Shaping a small binder against an AAA domain protein

The surface our binder covers is made of several helices and the loops beside them, with leucine, proline and aromatic side chains set among charged ones. It belongs to an AAA domain-containing protein from Microlunatus. Our 68-residue minibinder lays its second helix across it.

The target sequence: MSQTTADLILVTGPSGVGKSTVSQQIHDRLGGDWLLWQADLCQPRHHPIPTSLTPEQGLALEQRMFAANVDAIGAYLSNNWPVVAELTAMTAREADAIRRSATGRVMLVQLDCSPEALAAHLQLRDTPVPMDWAVTFYERWRGVTLPGAIRVDVTDKAPAEVVDRILHCWSGYETGRKPTTSTAGG

The starting binder: MTFEELAKEYEKKLDEDDKVVLARLTGFVMYKNAKNKGGSYNSDNFSDEELKEMFKEAKAKLEKWKKS

Computed backbone of the complex, before any changes:
């Protein structure tokens, strides 16, 4: 019996850590049928930032946007398109929801950098949120351990080096995984 | 006690996901209060006392959120 499954490499981390560059280069390296999903390009934006929302409405909005991204990625996976995706920093519960909806292998990549590097990156951006919030959010997210994720520090590293590390982890633990034709590989 | 000390002490009671949700709520509370100061980033420097008050609001909202 053969089974075709579509795999997911999911890059997550705070704003400013380089998720878009890393996910793009992973996609360029994998080639083939792999698709690229970059959440920042595909989600609604509010201008000005929704200060008219209560904190509860803001949290509900984030939940709706996360659910929409999971559904979109899942639609490609269920149609046998492997995906490299980037999503903003997430909770372990959110990561579990993605794993439960995926049909193939899922590798989560938590990108991390020094607080100083992150703050510097955020100062160069026209961000609608206060700097203290951005740094506070990053410090909280660094404490989250996404089950089964690899953590990759991007501080002072070229994107290609980061991508090399990620792809090494991808192929090193699953070299025996084959589409349907091997009975000797594991 | 500083805002940072209060936050760290409270967070000892939270699992890792609740810490992220708290940070999200704190951000929305802070952003609402930045609008009350004219909405510019130059007005976003909150005193420690202001941060503590906003954290207190975010904490209360987290507890309500966890029950829903």
């Amino acid at each position: 019996m053969s089974q075709t499954t579509a795999d997911l490499i999911l890059v997550t981390g705070p704003s400013g850590v380089g998720k878009s560059t890393v996910s793009q280069q992973i996609h360029d390296r994998l080639g083939g049928d792999w698709l690229l999903w970059q959440a920042d390009l595909c989600q609604p934006r509010h201008h000005p930032i929704p200060t008219s929302l209560t904190p509860e409405q803001g949290l509900a909005l984030e939940q709706r946007m996360f659910a929409a991204n999971v559904d979109a990625i899942g639609a490609y996976l269920s149609n046998n398109w492997p995906v490299v995706a980037e999503l903003t920093a997430m909770t372990a519960r959110e990561a579990d929801a993605i794993r439960r909806s995926a049909t193939g292998r899922v590798m989560l990549v938590q990108l991390d950098c020094s607080p100083e590097a992150l703050a510097a990156h955020l100062q160069l951006r026209d961000t609608p949120v206060p700097m203290d919030w951005a740094v506070t959010f990053y410090e909280r997210w660094r404490g989250v351990t996404l089950p089964g994720a690899i953590r990759v520090d991007v501080t002072d590293k070229a994107p290609a080096e980061v991508v090399d590390r990620i792809l090494h982890c991808w192929s090193g633990y699953e070299t025996g995984r084959k589409p349907t034709t091997s009975t000797a590989g594991g | 006690m500083t805002f940072e000390e209060l936050a760290k002490e409270y967070e000892k009671k939270l699992d890792e996901d609740d810490k992220v949700v708290l940070a999200r709520l704190t951000g929305f509370v802070m952003y609402k209060n930045a609008k009350n100061k004219g909405g510019s980033y130059n007005s976003d420097n909150f005193s420690d006392e202001e941060l503590k008050e906003m954290f207190k609001e975010a904490k209360a909202k987290l507890e309500k959120w966890k029950k829903s």

Every structure and binding outcome here is a computed estimate, and none has been measured. All edits are to the binder, each trial building on the running best.

The first trial changes arginine 24 to phenylalanine, glycine 27 to methionine and tyrosine 31 to leucine, and is expected to fall short of the starting design. No reliable pose emerges. Arg24's salt bridges to target Glu62 and Glu94 are plausible losses, since phenylalanine has no charge.

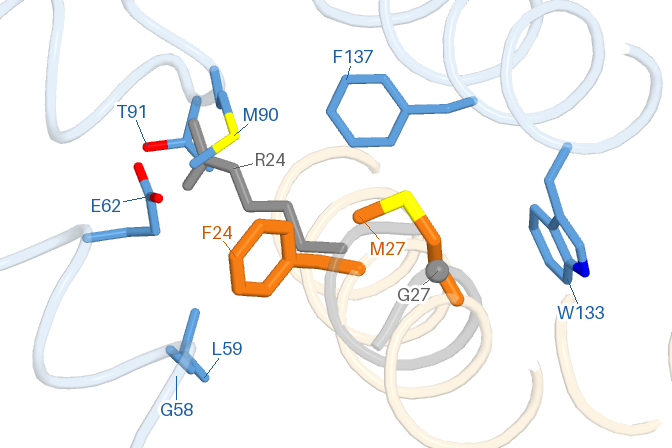
Arginine 24 to phenylalanine and glycine 27 to methionine near target Glu62 and Trp133, with old side chains gray, new ones orange and target residues blue. Each close-up shows one of several predicted models, with close polar atoms joined by dashes; only those that persist from model to model count as bonds in the text.

With phenylalanine 28 to serine and tyrosine 31 to glycine, predicted binding suffers. The rings had rested on the target, Phe28 against Pro55, Gly58 and Glu62, and Tyr31 against Ile49, Thr51 and Pro128. Such small replacements probably leave gaps, though their placement is uncertain.

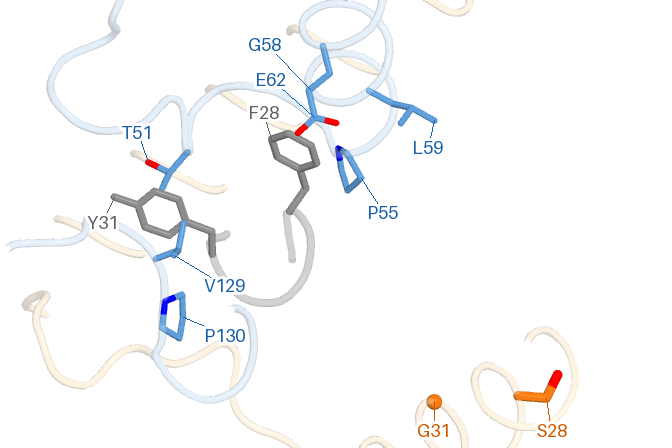
Phenylalanine 28 to serine and tyrosine 31 to glycine, overlaid on the earlier pose near target Thr51, Pro55 and Pro130.

Next is phenylalanine 28 to arginine alone, and the computed effect is about neutral. Arginine still lies against target Pro55 and Gly58 and adds a salt bridge to Glu62, perhaps offsetting packing lost elsewhere. We keep phenylalanine.

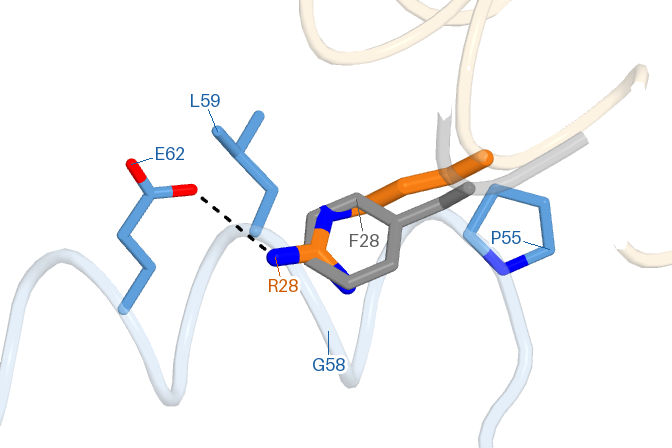
Phenylalanine 28 to arginine beside target Pro55, Gly58 and Glu62.

Introducing arginine 24 to alanine, phenylalanine 28 to tryptophan and valine 29 to glutamine should weaken binding. The model cannot settle on a pose. Arg24's salt bridges are again removed, but both other edits alter side chains touching target Pro55, so the blame may be shared.

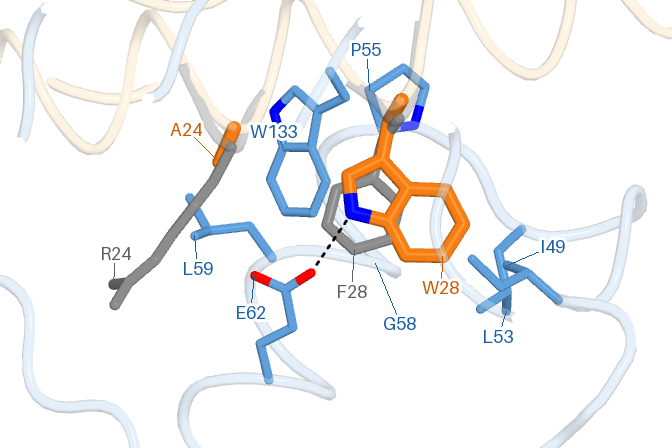
Phenylalanine 28 to tryptophan and arginine 24 to alanine near target Pro55, Leu59 and Glu62.

What aspartate 44 to histidine produces is tighter predicted binding, and a new running best. This loop position had no stable contact. Histidine brushes target Pro130 and Asp132, and the binder's Phe46 gains a backbone hydrogen bond to Asp132. Removing a negative charge may let the loop approach that acid.

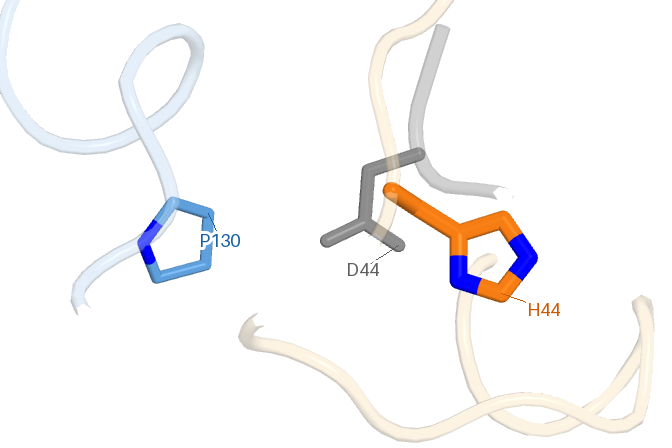
Aspartate 44 to histidine near target Pro130.

Given alanine 23 to methionine, threonine 26 to valine and serine 40 to glutamate, the variant is expected to surpass the running best, and we keep all three. Met23 retains alanine's contacts with target Phe137 and Arg140 and reaches Trp141, plausibly filling an aromatic patch. Val26 only grazes target Thr136 and Glu40 has no lasting contact, but no edit is tested alone.

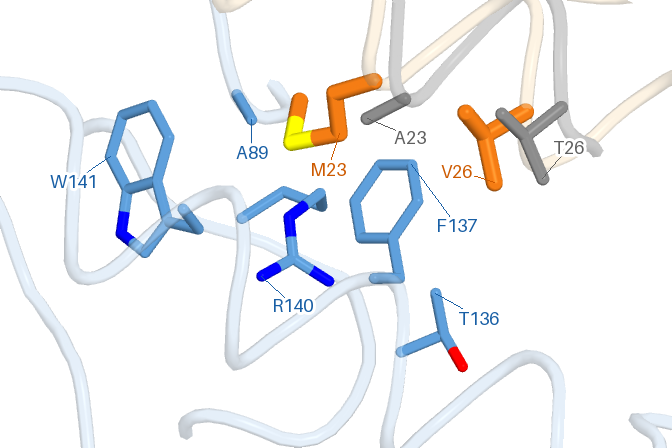
Alanine 23 to methionine and threonine 26 to valine beside target Thr136, Phe137 and Trp141.

With glutamate 4 to lysine, lysine 32 to tyrosine and histidine 44 to aspartate, predicted binding suffers badly. Position 4 loses its salt bridge to target Arg140, and an acid returns near target Asp132; both could hurt. Position 32 trades a faint touch on target Pro55 for one on Leu53.

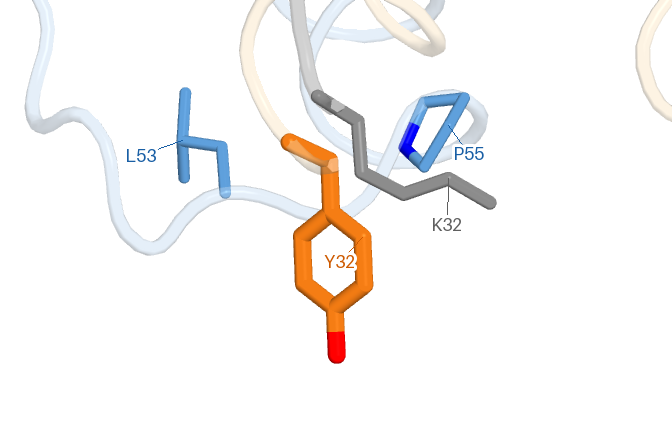
Lysine 32 to tyrosine near target Leu53 and Pro55.

Now take lysine 13 to glycine with lysine 32 to tyrosine. The computed effect is strongly favorable, giving a new running best. Gly13 stays off the target and Tyr32 just brushes target Leu53, but the pose shifts: binder Phe3 meets target Asp132 and Trp133, and binder Asp15 pairs with target Arg93. A more flexible loop at glycine might permit this. Tyr32 now seems an unlikely culprit in the previous trial.

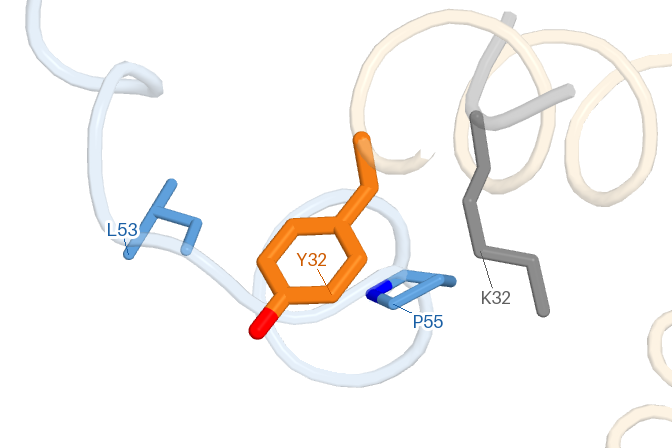
Lysine 32 to tyrosine beside target Leu53 and Pro55.

Making the edits glutamate 11 to aspartate, lysine 19 to aspartate and tyrosine 41 to phenylalanine should weaken binding greatly. Yet Asp11 keeps the salt bridge to target Arg140, Asp19 adds another, and Phe41 spreads from target Pro130 onto Pro128 and Val129. Those contacts don't explain the drop, although binder Val20 and Met23 lose some aromatic packing.

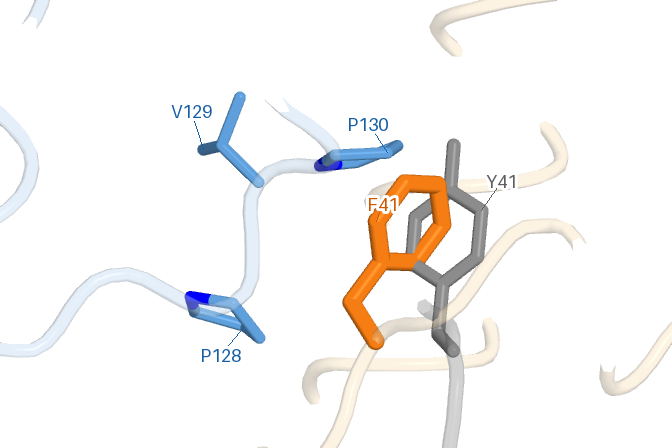
Tyrosine 41 to phenylalanine against target Pro128, Val129 and Pro130.

Together, lysine 8 to aspartate, valine 20 to methionine and tyrosine 41 to methionine produce weaker predicted binding. Asp8 gains a salt bridge to target Arg140, Met20 leaves Arg140 while reaching target Ala89, Met90 and Val144, and Met41 stays on target Pro130. Again, added contacts bring no benefit, and the cause is unclear.

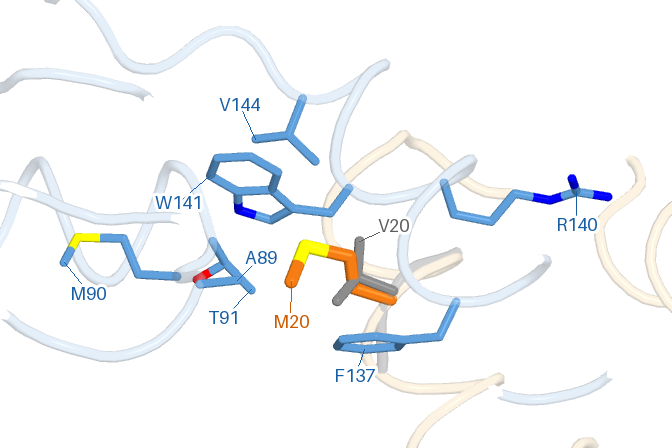
Valine 20 to methionine among target Met90, Thr91, Phe137 and Trp141.

Given methionine 23 to glutamate and lysine 61 to histidine, the variant is expected to fall far short of the running best. Glu23 pairs with target Arg140 but gives up packing on Trp133 and Thr136, and a charge beside aromatic rings may be costly. His61 also loses lysine's salt bridge to target Glu56.

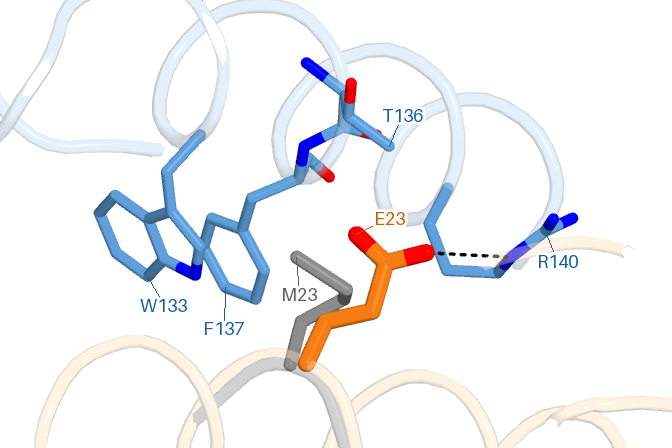
Methionine 23 to glutamate near target Trp133, Phe137 and Arg140.

With phenylalanine 3 to leucine, glycine 27 to tryptophan and phenylalanine 28 to arginine, predicted binding falls sharply. Leu3 keeps the same partners, and Arg28, pairing again with target Glu62, was neutral earlier. Suspicion falls on Trp27, which puts bulk against target Val129 and Phe137 where glycine merely skimmed Trp133.

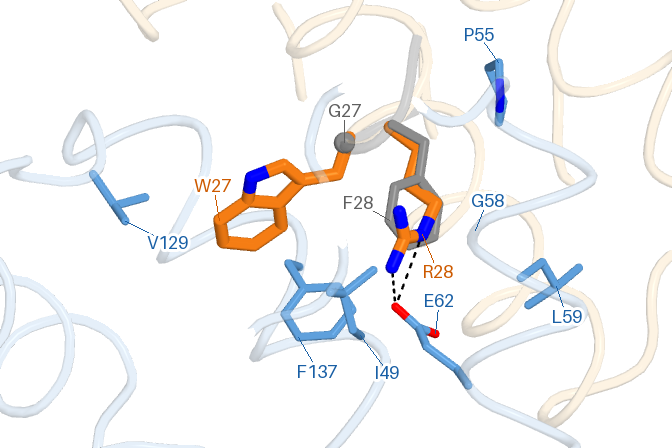
Phenylalanine 28 to arginine and glycine 27 to tryptophan near target Glu62, Val129 and Phe137.

For glutamate 4 to phenylalanine with alanine 7 to methionine, the computed effect is strongly unfavorable. Met7 settles on target Thr136, which Phe4 hardly reaches, and position 4's salt bridge to target Arg140 disappears. As with lysine there, losing the acid may outweigh relief from repulsion by target Glu139.

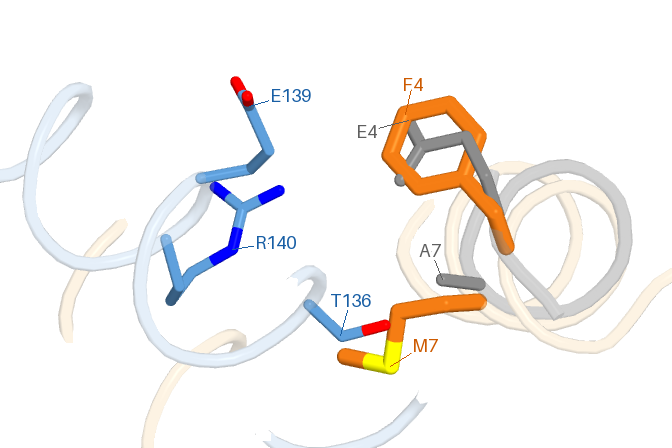
Glutamate 4 to phenylalanine and alanine 7 to methionine near target Thr136, Glu139 and Arg140.

Introducing methionine 23 to isoleucine, leucine 25 to valine and glycine 27 to leucine should loosen binding. Ile23 loses its hold on target Trp133 and Thr136, while Val25 adds target Gly58 and Glu62 to its contact with Leu59. Leu27 presses on target Trp133 and Phe137, perhaps crowding the helix.

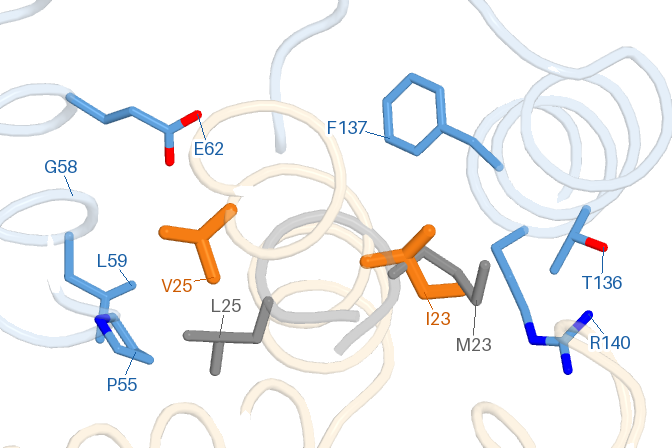
Methionine 23 to isoleucine and leucine 25 to valine near target Leu59 and Phe137.

What methionine 23 to leucine and asparagine 33 to aspartate produce is essentially unaltered predicted binding, so neither is kept. Leu23 preserves the backbone hydrogen bond to target Trp133 and the packing on Thr136 and Phe137, apparently standing in well for methionine. Position 33 stays clear of the target.

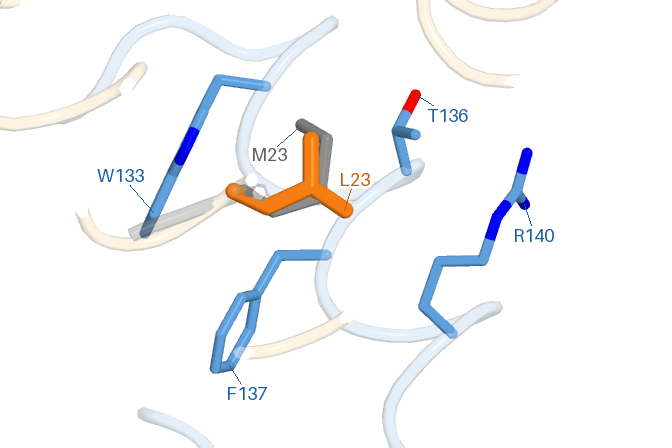
Methionine 23 to leucine beside target Trp133, Thr136 and Phe137.

Given leucine 22 to phenylalanine, tyrosine 31 to glutamine and glycine 39 to valine, the variant is expected to surpass the running best, and replaces it. None of the new side chains holds a stable target contact, so the gain is unexplained. Tyr31 was by now only grazing target Pro50 and Thr51, leaving little to lose.

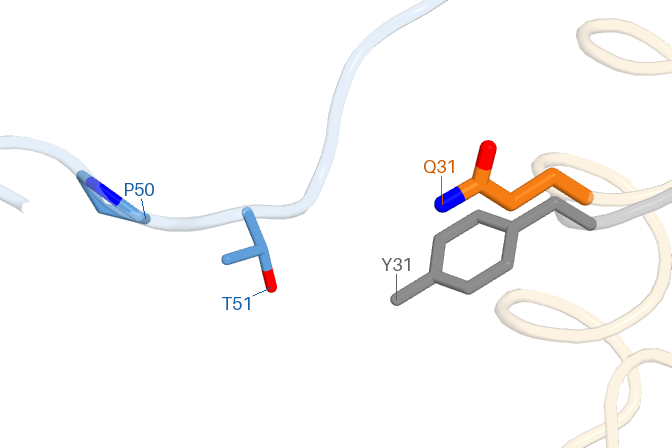
Tyrosine 31 to glutamine near target Pro50 and Thr51.

With aspartate 17 to glutamate and valine 29 to isoleucine, predicted binding suffers. Ile29 sits on target Pro55 as valine did. Glu17 keeps the hydrogen bond to target Ala92's backbone but loses both the hydrogen bond and the salt bridge to Arg93, suggesting that aspartate's shorter reach fits better.

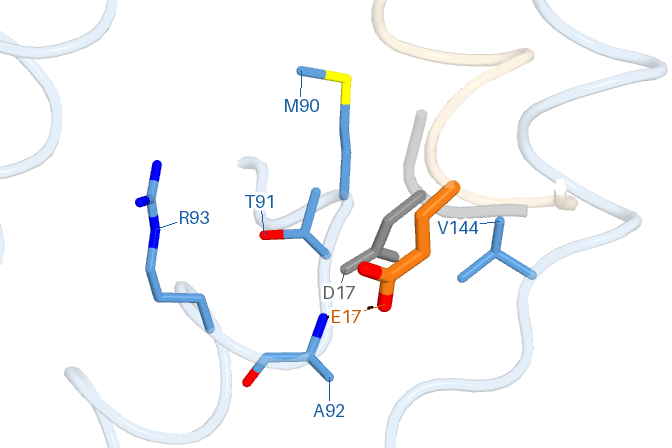
Aspartate 17 to glutamate beside target Thr91, Ala92 and Arg93.

The overall best is therefore the design that gained Phe22, Gln31 and Val39, and it also carries Gly13, Met23, Val26, Tyr32, Glu40 and His44. It is predicted to bind far better than the start, with a confidently modelled interface.

Its sequence: MTFEELAKEYEKGLDEDDKVVFMRLVGFVMQYNAKNKGVEYNSHNFSDEELKEMFKEAKAKLEKWKKS

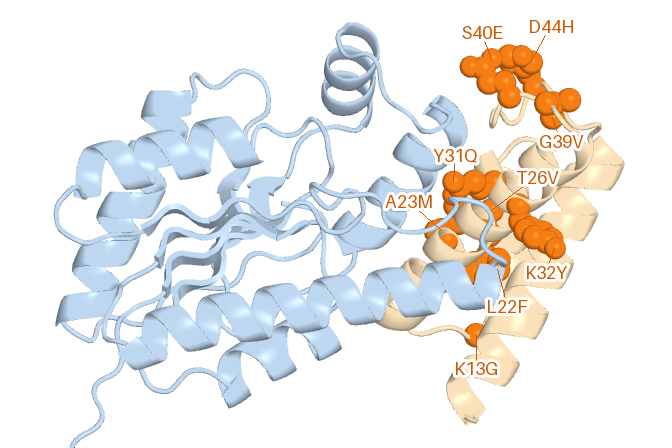
The final complex, with the target pale blue, the binder pale orange and side chains that differ from the start as orange spheres.

So what does this target want? With most edits tested in groups, the answer is an inference. The predictions favor a nonpolar face on the binder's second helix: Val20 and methionine or leucine at 23 against the patch around target Phe137, Leu25 on target Leu59, and Phe28, Val29 and Tyr32 around target Pro55. Arginine is tolerated at 28.

Around that face, they favor matched charges: binder Arg24 for target Glu62 and Glu94, Asp17 for target Arg93, Glu4 and Glu11 for target Arg140, and Lys61 for target Glu56. In the loops, they favor histidine over aspartate at 44, and Gly13 in company with Tyr32.

They argue against bulk at glycine 27, a charge at 23, a longer acid at 17, and removing Arg24 or Glu4. Crowding more acids around target Arg140 brings no predicted gain in any combination tried.